The target is the KH-like domain of the GTPase Der from Polaromonas sp.

Target sequence: RKMSTPVLTRLLLEAVQFQQPQRSGMFRPKMRYAHQGGMNPPIIIIHGNSLEHVTEAYKRYLEGRFRKEFDLVGTPMRIQMKSSH

Starting antibody Fv, numbered sequentially along each chain: VH: EVQLVQSGAEVKKPGASVKVSCKASGYTLTDYIIHWVRQAPGQGLEWIGGIDPAFGGTKYRQKFQGRVTMTADTSTSTVYMELSSLRSEDTAVYYCARRPPPGSSPAANFALDVWGQGTLVTVSS VL: DVQVTQSPSSLSASVGDRVTITCRSSQSLYDDYELRVLSWYLHKPGKAPQLLIYEVSKRASGVPDRFSGSGSGTDFTLTISSLQPEDFATYYCMQSLVLPYTFGQGTKVEIK

Predicted starting complex, target first:
């Protein structure tokens, strides 16, 4: 399934507004945008700051949200975090 | 078919609480974000907050923070909005509405496609 | 928060007239990724609001083609090409770029 950057980014930002990632000490994960990085399996690439500090539990929350939004329940899907400075 | 059916009208005294229900039928509640919007007499539409029924996450407009609680009961396909410390200016019709996921049919990306019939809450001394 | 402002607050028109309602947002409703997140609703007394237009210009299912939306950036327009008796209502725009969602104050369309 093809998932456009505008739609993925809006869904990401909405998901964060409903449930914020946990702070890690002085680090505040900030998610800026998302795009599709692959189709078989679907890969969603999230760009932002301090994303290496995002918990696995939060990644599973985002995966669950995206699966439901794109009707991918039961489909292997991966989220990759790309942190910038 | 697809419906959001709300609980009936309520009359409350200042300082009381009200809990309005919104029952989804014809679709799976947890697939859609549910938002609450109100309209006071002579006023426009005002967003109150929203709930993600799948994960329980909520977001409230700042002016309602501390007075509003939204919950979901997936076993009955129902969401609730409870507003406490009621004031006369809370007199309004309260609506629930759903935000469809992208790719839903019919499409309505990032809009509110189906609304409940509304619940009049009257706060009077 | 993003604010949206409608104009006019009210108008009177005859059946068959072309009606135009504008909505102006306090910031661009396009992000760096060109997402369009403005919708229009029709609201009649005693009824639930009805979605007319989503994503600026897309008609919701079942909405007559006399309703159209346009705009970009901060300026958006709802047009009713030939007003019908059932179009007497109050119209609202809503931005959904970011929570809290915000509505314009409404435009009441009265038929002469």
């Amino acid at each position: 399934r093809k998932m456009s950057t505008p739609v993925l980014t809006r869904l990401l930002l909405e998901a964060v507004q409903f449930q914020q990632p946990q702070r890690s000490g002085m680090f505040r994960p900030k998610m800026r945008y998302a795009h599709q990085g692959g189709m078989n399996p679907p890969i969603i690439i999230i760009h932002g700051n301090s994303l290496e500090h995002v918990t696995e539990a939060y990644k599973r929350y985002l995966e669950g949200r995206f699966r439901k939004e794109f009707d991918l329940v039961g489909t292997p899907m991966r989220i990759q975090m790309k942190s910038s400075h | 078919e697809v419906q959001l059916v709300q609980s009936g009208a309520e009359v409350k005294k200042p300082g009381a609480s009200v809990k309005v229900s919104c029952k989804a039928s014809g679709y799976t509640l947890t697939d859609y974000i549910i938002h609450w919007v109100r309209q006071a007499p002579g006023q426009g539409l005002e967003w109150i907050g929203g709930i993600d029924p799948a994960f329980g996450g909520t977001k409230y407009r700042q002016k309602f923070q501390g007075r509003v609680t939204m919950t979901a009961d997936t076993s009955t396909s129902t969401v609730y909005m409870e507003l406490s410390s009621l004031r006369s200016e809370d007199t309004a019709v309260y609506y629930c509405a759903r935000r469809p996921p992208p790719g839903s049919s019919p499409a309505a990306n990032f809009a509110l496609d189906v609304w409940g019939q509304g619940t009049l809450v009257t706060v009077s001394s | 928060d993003v604010q949206v402002t409608q104009s006019p607050s009210s108008l009177s028109a005859s059946v068959g007239d072309r009606v135009t309602i504008t909505c102006r947002s306090s910031q661009s409703l396009y992000d760096d990724y060109e997402l369009r997140v403005l919708s229009w609703y029709l609201h009649k007394p005693g009824k639930a609001p009805q979605l007319l237009i989503y994503e600026v210009s897309k008609r919701a299912s079942g909405v007559p083609d006399r309703f159209s939306g346009s705009g970009s950036g901060t300026d958006f327009t709802l047009t009713i090409s030939s007003l019908q008796p059932e179009d007497f209502a109050t119209y609202y725009c809503m931005q959904s770029l970011v929570l809290p969602y915000t509505f314009g104050q409404g435009t009441k369309v009265e038929i002469k």

All structures and binding effects described here are computed, not measured.

What does heavy I33K do, putting a lysine in CDR-H1 where isoleucine rests against the target's Phe18?

Result: The variant is predicted to bind far more weakly, so the starting design remains the incumbent, the best so far. Lysine forms salt bridges with target Glu14 and Glu69 but also sits close to target Arg65. That repulsion, with the cost of partly burying a charge, probably outweighs the new pairings.

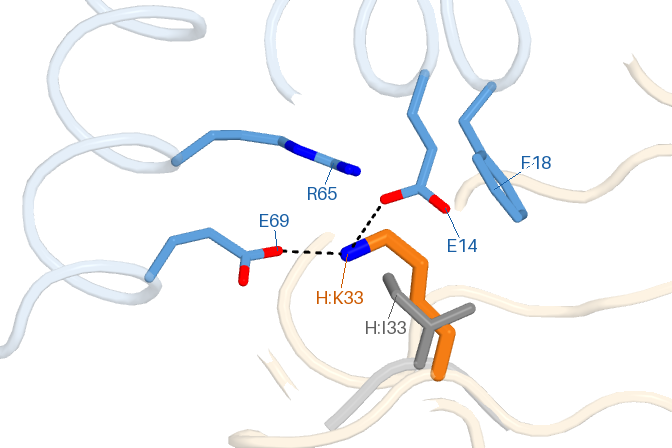
Heavy I33K, with the old side chain in gray, the new one in orange, and target Glu14, Phe18, Arg65 and Glu69 in blue. These views use one predicted model apiece and draw its polar contacts as dashes; only those that persist from model to model count as bonds in the text.

Heavy Phe55, in CDR-H2, lies across target Tyr61, Gly64, Arg65 and Lys68. What happens with the replacement F55T?

Result: It is predicted to impair binding severely. Of those target residues, threonine reaches only Tyr61. The broad ring seems to cover this stretch of helix in a way that a short, polar side chain cannot.

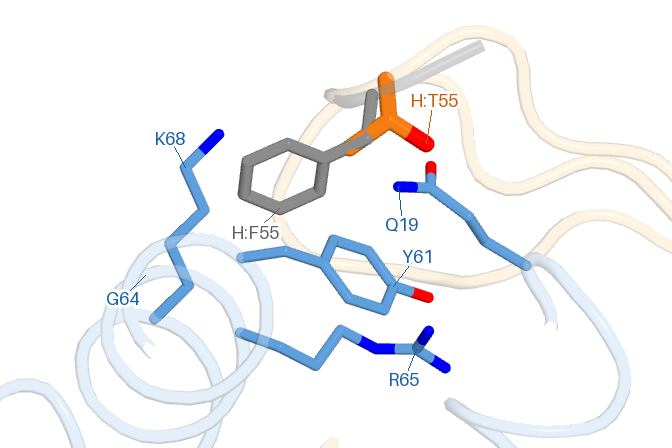
Heavy F55T with target Gln19, Tyr61, Gly64, Arg65 and Lys68.

Next door, heavy Ala54 touches target Lys68. How does a negative charge fare here, in A54E?

Result: Predicted binding is essentially unchanged, and the incumbent stays. Glutamate keeps the contact and adds a salt bridge to that lysine. Pairing two flexible, charged side chains may only just repay the water and freedom they give up.

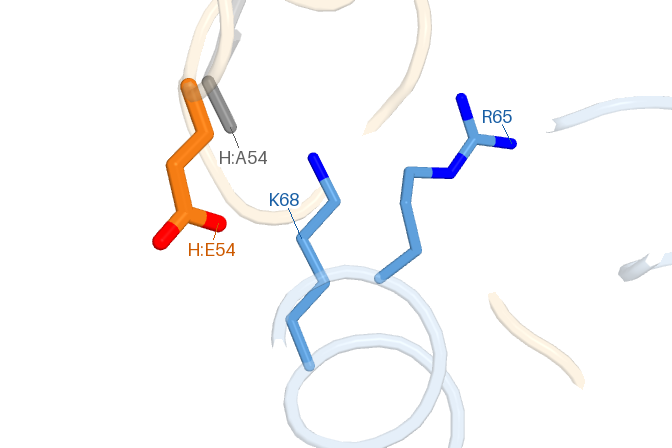
Heavy A54E beside target Arg65 and Lys68.

In CDR-H3, heavy Pro102 meets target Val7, Leu11 and Glu69. What follows from P102A?

Result: This replacement is predicted to improve binding, and the variant becomes the incumbent. Alanine gives up target Val7, keeps Leu11, reaches Phe70 and makes a backbone hydrogen bond to Glu69. Proline has no amide hydrogen and restricts the backbone, so removing it plausibly lets the loop form that bond.

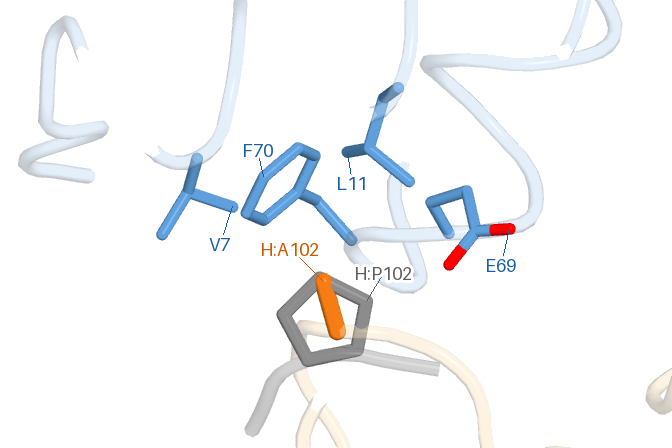
Heavy P102A among target Val7, Leu11, Glu69 and Phe70.

Heavy Gly50, in CDR-H2, only grazes target Phe18. What if G50W puts the largest side chain there?

Result: The design is predicted to bind much more weakly. Tryptophan contacts target Gln17 and Phe18, but the antibody shifts. Heavy Ile33 leaves target Phe18, heavy Phe55 leaves target Tyr61, and heavy Asp52 loses its salt bridge to target Arg65. There appears to be too little room for the indole.

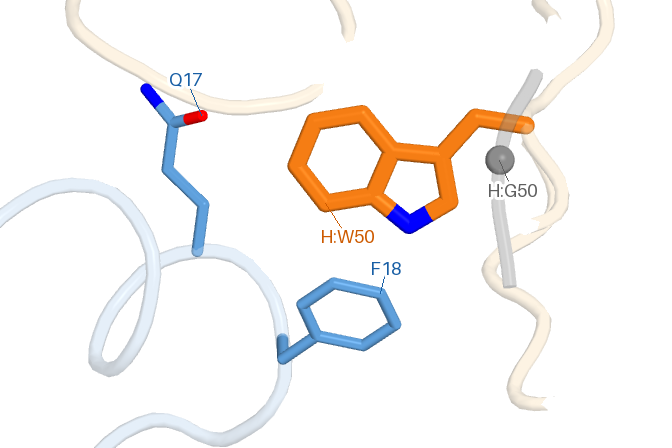
Heavy G50W with target Gln17 and Phe18.

Over in CDR-L1, light Leu35 leans on target Pro6 and Val7. How does the polar replacement L35N compare?

Result: The prediction hardly moves, and leucine is retained. Asparagine lies against target Arg10 and hydrogen bonds to it, apparently an even trade for the hydrophobic contacts.

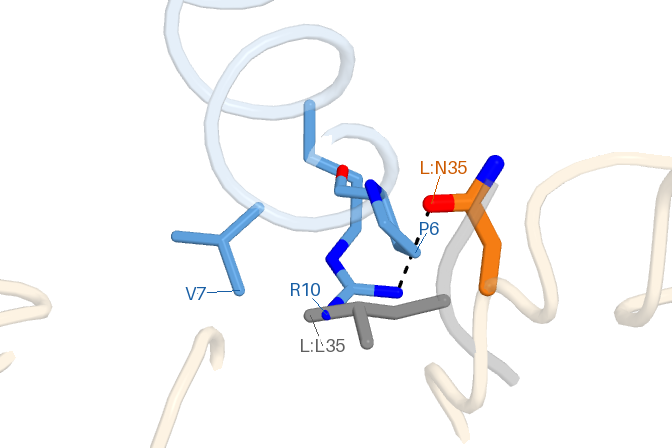
Light L35N near target Pro6, Val7 and Arg10.

Light Leu99, in CDR-L3, contacts target Gln17 and Phe18, and its backbone hydrogen bonds to that glutamine. What is the effect of L99S?

Result: Serine is predicted to impair binding. It makes only faint contact with target Gln17, with neither the hydrogen bond nor the contact to Phe18. Losing these without enough compensation elsewhere is a likely cause.

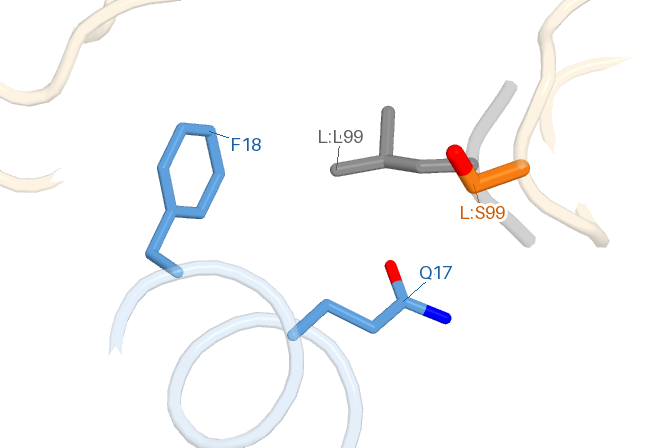
Light L99S with target Gln17 and Phe18.

What about heavy H35Y, in CDR-H1, where histidine just brushes target Phe18?

Result: This variant is predicted to bind more weakly, although tyrosine settles against target Phe18 and hydrogen bonds to Glu14. Those gains do not explain the outcome. The larger ring may crowd its neighbors, since several CDR-L1 contacts also rearrange.

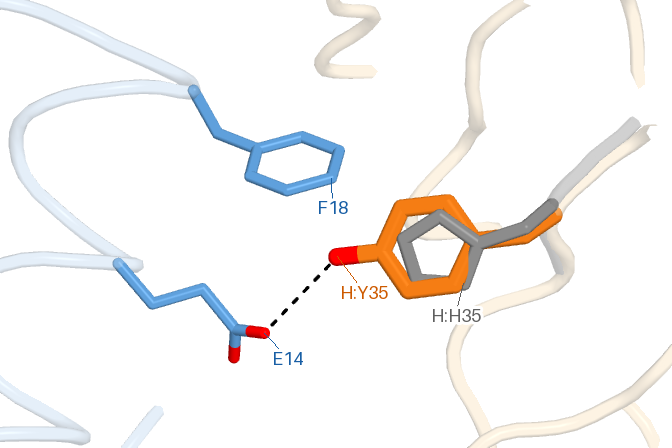
Heavy H35Y beside target Glu14 and Phe18.

Heavy Phe110, in CDR-H3, sits against target Arg10 and Leu11. What comes of exchanging its ring for an acid with F110D?

Result: Binding is predicted to stay about level, and the replacement is not adopted. Aspartate still touches target Arg10, without a salt bridge, and loses Leu11. Meanwhile heavy Ala102 gains backbone hydrogen bonds to target Arg1 and Glu69, which may offset the lost hydrophobic contact.

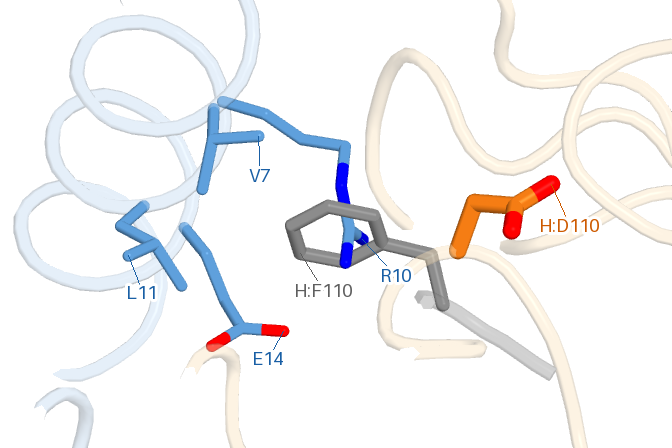
Heavy F110D with target Val7, Arg10, Leu11 and Glu14.

In the incumbent, light Tyr33 of CDR-L1 touches Thr9 and Tyr33 of the target. Does a larger aromatic, Y33W, change things?

Result: No real change in binding is predicted, so the incumbent holds. Tryptophan keeps both contacts and extends to target Thr5 and Pro6, suggesting that extra coverage of this patch is worth little.

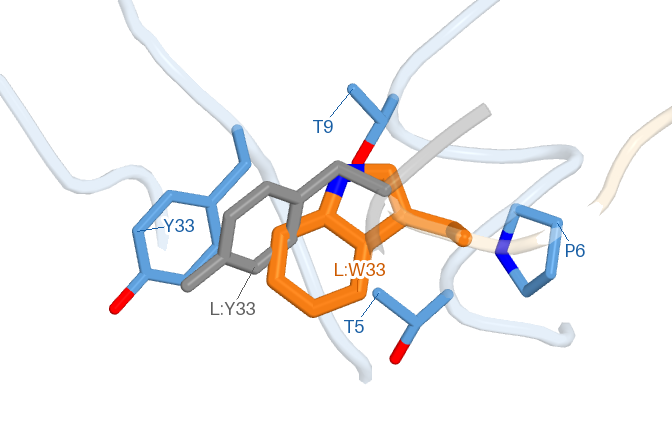
Light Y33W with the target's Thr5, Pro6, Thr9 and Tyr33.

Light Leu99 still has its contacts with target Gln17 and Phe18, including the backbone hydrogen bond. How does L99T fare?

Result: The variant is predicted to bind about as well as the incumbent, which stays. Like serine, threonine only skims target Gln17, so leucine's contacts are not indispensable. The difference may lie elsewhere: this time light Tyr33 and Tyr101 gain hydrogen bonds to target Thr9 and Arg10, respectively, and light Glu34 reaches target Leu13.

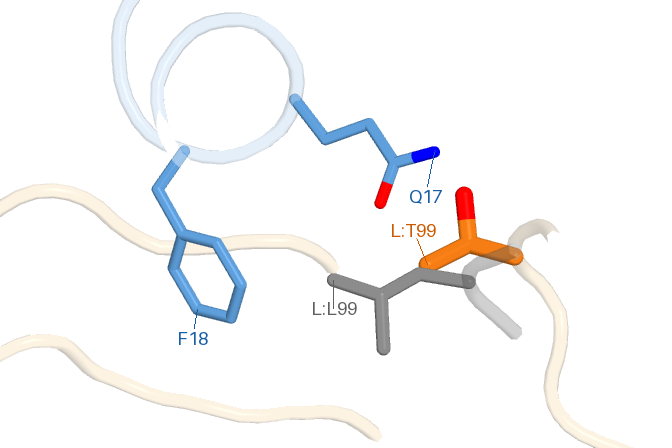
Light L99T with target Gln17 and Phe18.

Heavy Gly57, in CDR-H2, has only a glancing contact with target Phe18. What does the long, flexible side chain of G57M do?

Result: It is predicted to impair binding. Methionine reaches target Phe18 and Gln19, while heavy Arg99 fits less closely against target Glu14 and light Tyr33 leaves target Thr9. The loop may depend on glycine's small size or backbone freedom.

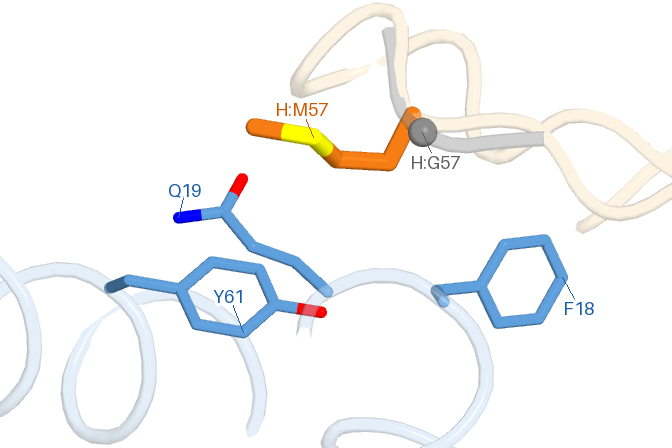
Heavy G57M near target Phe18, Gln19 and Tyr61.

Light Ser96, in CDR-L3, hydrogen bonds to target Arg10 through its backbone. What happens when S96D adds a negative charge?

Result: The replacement is predicted to be neutral and is left behind. Aspartate keeps the same bond and forms no salt bridge. A main-chain interaction is probably indifferent to which of these side chains is attached.

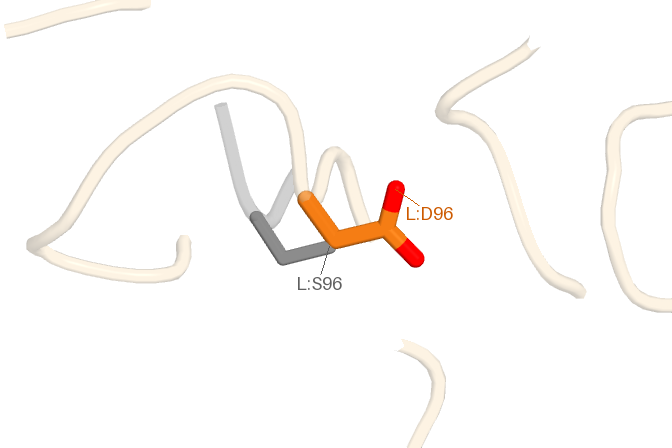
Light S96D, with no target residue close enough to be drawn.

And what of light Y33D, which puts a small acid in place of the ring touching target Thr9 and Tyr33?

Result: The variant is predicted to bind slightly more tightly and becomes the incumbent, carrying heavy P102A with it. Aspartate has no lasting contact with the target, but light Tyr101 recovers a hydrogen bond to target Arg10. The small gain may be indirect, or reflect longer-range attraction to the target's basic residues.

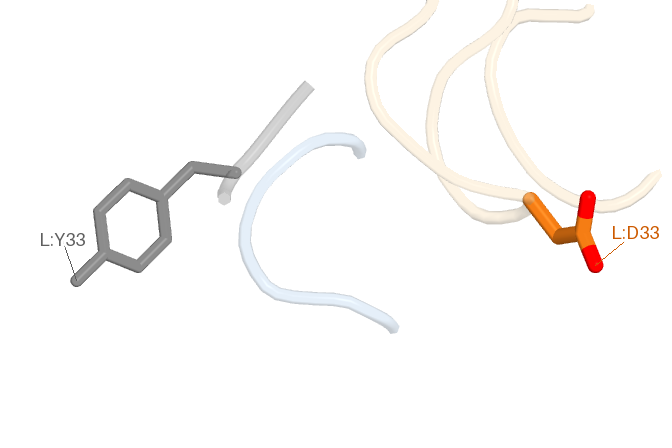
Light Y33D, with the old binder laid onto the new pose and no target residue near enough to be drawn.

Heavy Gly57 remains at the fringe of target Phe18. How does an aromatic ring do there, in G57F?

Result: A large loss of binding is predicted. The antibody adopts a different pose, with the new phenylalanine against target Leu11, Phe18 and Arg65. Together with the methionine variant, this suggests that the original arrangement accommodates bulk poorly here, especially a rigid ring.

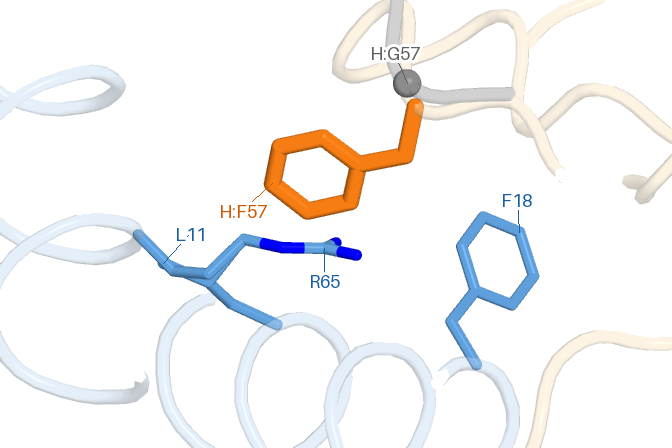
Heavy G57F with target Leu11, Phe18 and Arg65, the old binder laid onto the new pose.

Heavy Ser104, in CDR-H3, makes no consistent contact with the target. What does S104V bring?

Result: The design is predicted to bind far more weakly, and it docks differently. Valine finds no stable partner on the target either, so direct contacts offer no explanation. A branched, hydrophobic residue might alter the loop's preferred shape.

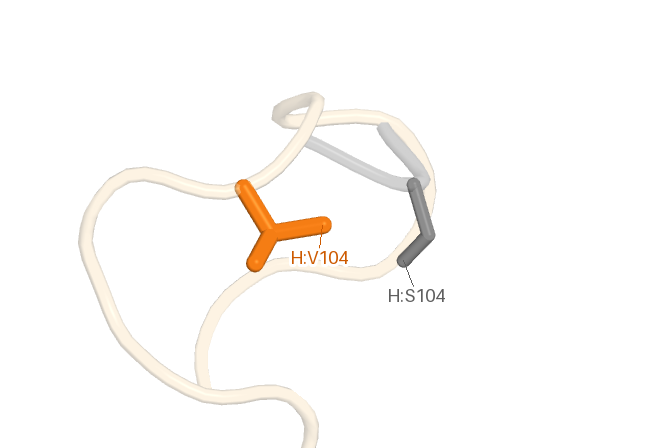
Heavy S104V, with the old binder laid onto the new pose and no target residue within drawing range.

Heavy Ala102 now touches target Leu11 and makes a backbone hydrogen bond to target Glu69. What if A102L lengthens its side chain?

Result: Leucine is predicted to improve binding slightly, and this variant takes over as the incumbent. It contacts both Leu11 and Phe70 of the target, keeps the bond to Glu69 and adds another to that residue's backbone, although heavy Gly103 loses a similar one. Leucine likely fills the hydrophobic patch more fully while retaining the amide hydrogen that proline lacks.

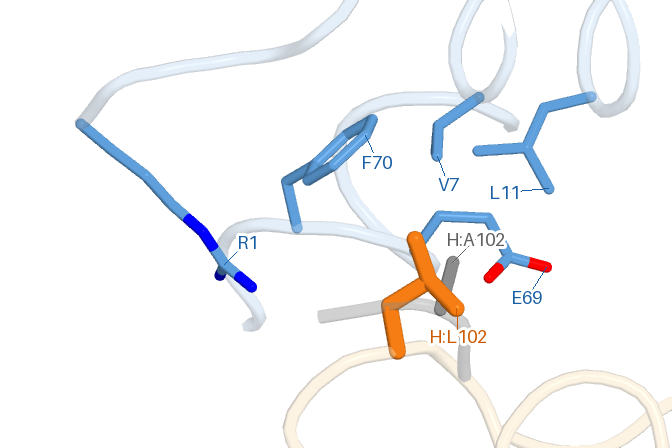
Heavy A102L among target Arg1, Val7, Leu11, Glu69 and Phe70.

Heavy Asp52, in CDR-H2, touches target Phe18 and forms a salt bridge with target Arg65. How does the uncharged replacement D52Q compare?

Result: It is predicted to impair binding. Glutamine keeps the contact with target Phe18 and hydrogen bonds to Tyr61 and Arg65, but the salt bridge is gone, and heavy Leu102 loses target Phe70. Neutral hydrogen bonds seem an incomplete substitute for this charge pair.

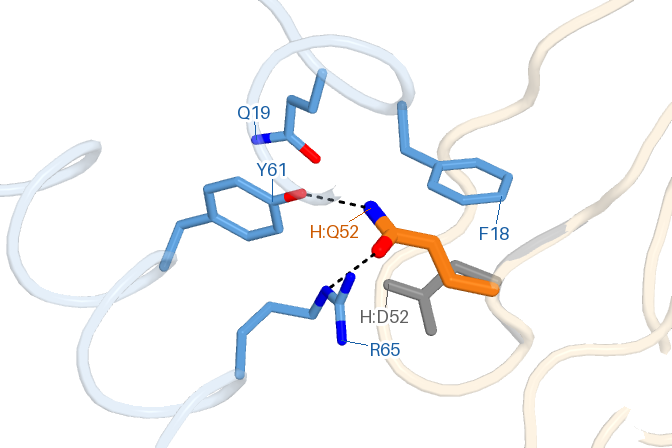
Heavy D52Q with target Phe18, Gln19, Tyr61 and Arg65.

Heavy Ile33 now rests against both Phe18 and Arg65 of the target. What is the effect of I33Y?

Result: Predicted binding is much the same, and isoleucine stays. Tyrosine preserves both contacts, reaches target Glu14 and hydrogen bonds to Arg65. Unlike lysine, it brings no positive charge near that arginine, which may be why it is tolerated.

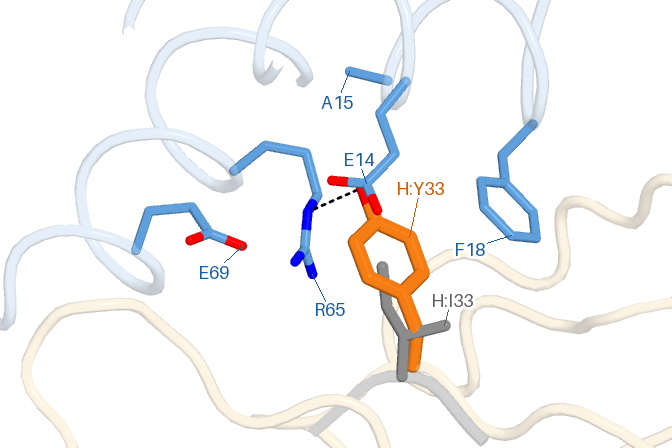
Heavy I33Y with target Glu14, Ala15, Phe18, Arg65 and Glu69.

The best design overall carries heavy P102L, reached by way of alanine, and light Y33D. It is predicted to bind far more tightly than the starting antibody, and its interface is modelled with confidence.

Final sequence: VH: EVQLVQSGAEVKKPGASVKVSCKASGYTLTDYIIHWVRQAPGQGLEWIGGIDPAFGGTKYRQKFQGRVTMTADTSTSTVYMELSSLRSEDTAVYYCARRPPLGSSPAANFALDVWGQGTLVTVSS VL: DVQVTQSPSSLSASVGDRVTITCRSSQSLYDDDELRVLSWYLHKPGKAPQLLIYEVSKRASGVPDRFSGSGSGTDFTLTISSLQPEDFATYYCMQSLVLPYTFGQGTKVEIK

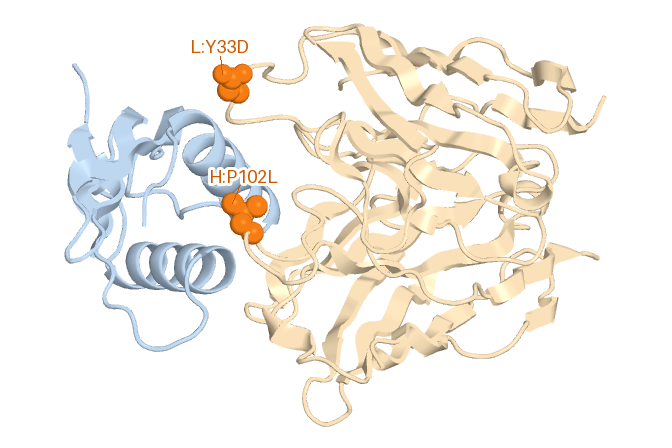
The whole final complex, with the target in pale blue, the binder in pale orange, and heavy Leu102 and light Asp33 as orange spheres.

So what does this target want from a binder? In CDR-H3, the predictions favor a residue at heavy 102 that offers a backbone hydrogen bond to target Glu69 and a hydrophobic side chain to target Leu11 and Phe70, with leucine the best of those tried. In CDR-H2, they favor an aromatic ring at heavy 55 against target Tyr61 and Gly64, and an acid at heavy 52 opposite target Arg65. Heavy 33 suits an uncharged, largely hydrophobic residue beside target Phe18. Heavy Arg99 pairs with target Glu14 and Glu69, and heavy Asp31 with target Lys68, though no variant tests either position.

The light chain holds target Arg10 through light Ser96 and Tyr101, and target Gln17 and Phe18 through light Leu99, where threonine is tolerated but serine is disfavored. A small acid is slightly preferred to an aromatic at light 33, while light 35, light 96 and heavy 110 each accept the polar replacement tried.

The predictions argue against a positive charge at heavy 33, bulk in place of heavy Gly50 or Gly57, tyrosine at heavy 35 and valine at heavy 104. Most of these add contacts of their own yet are predicted to impair binding, so each new contact is best weighed against what it may disturb.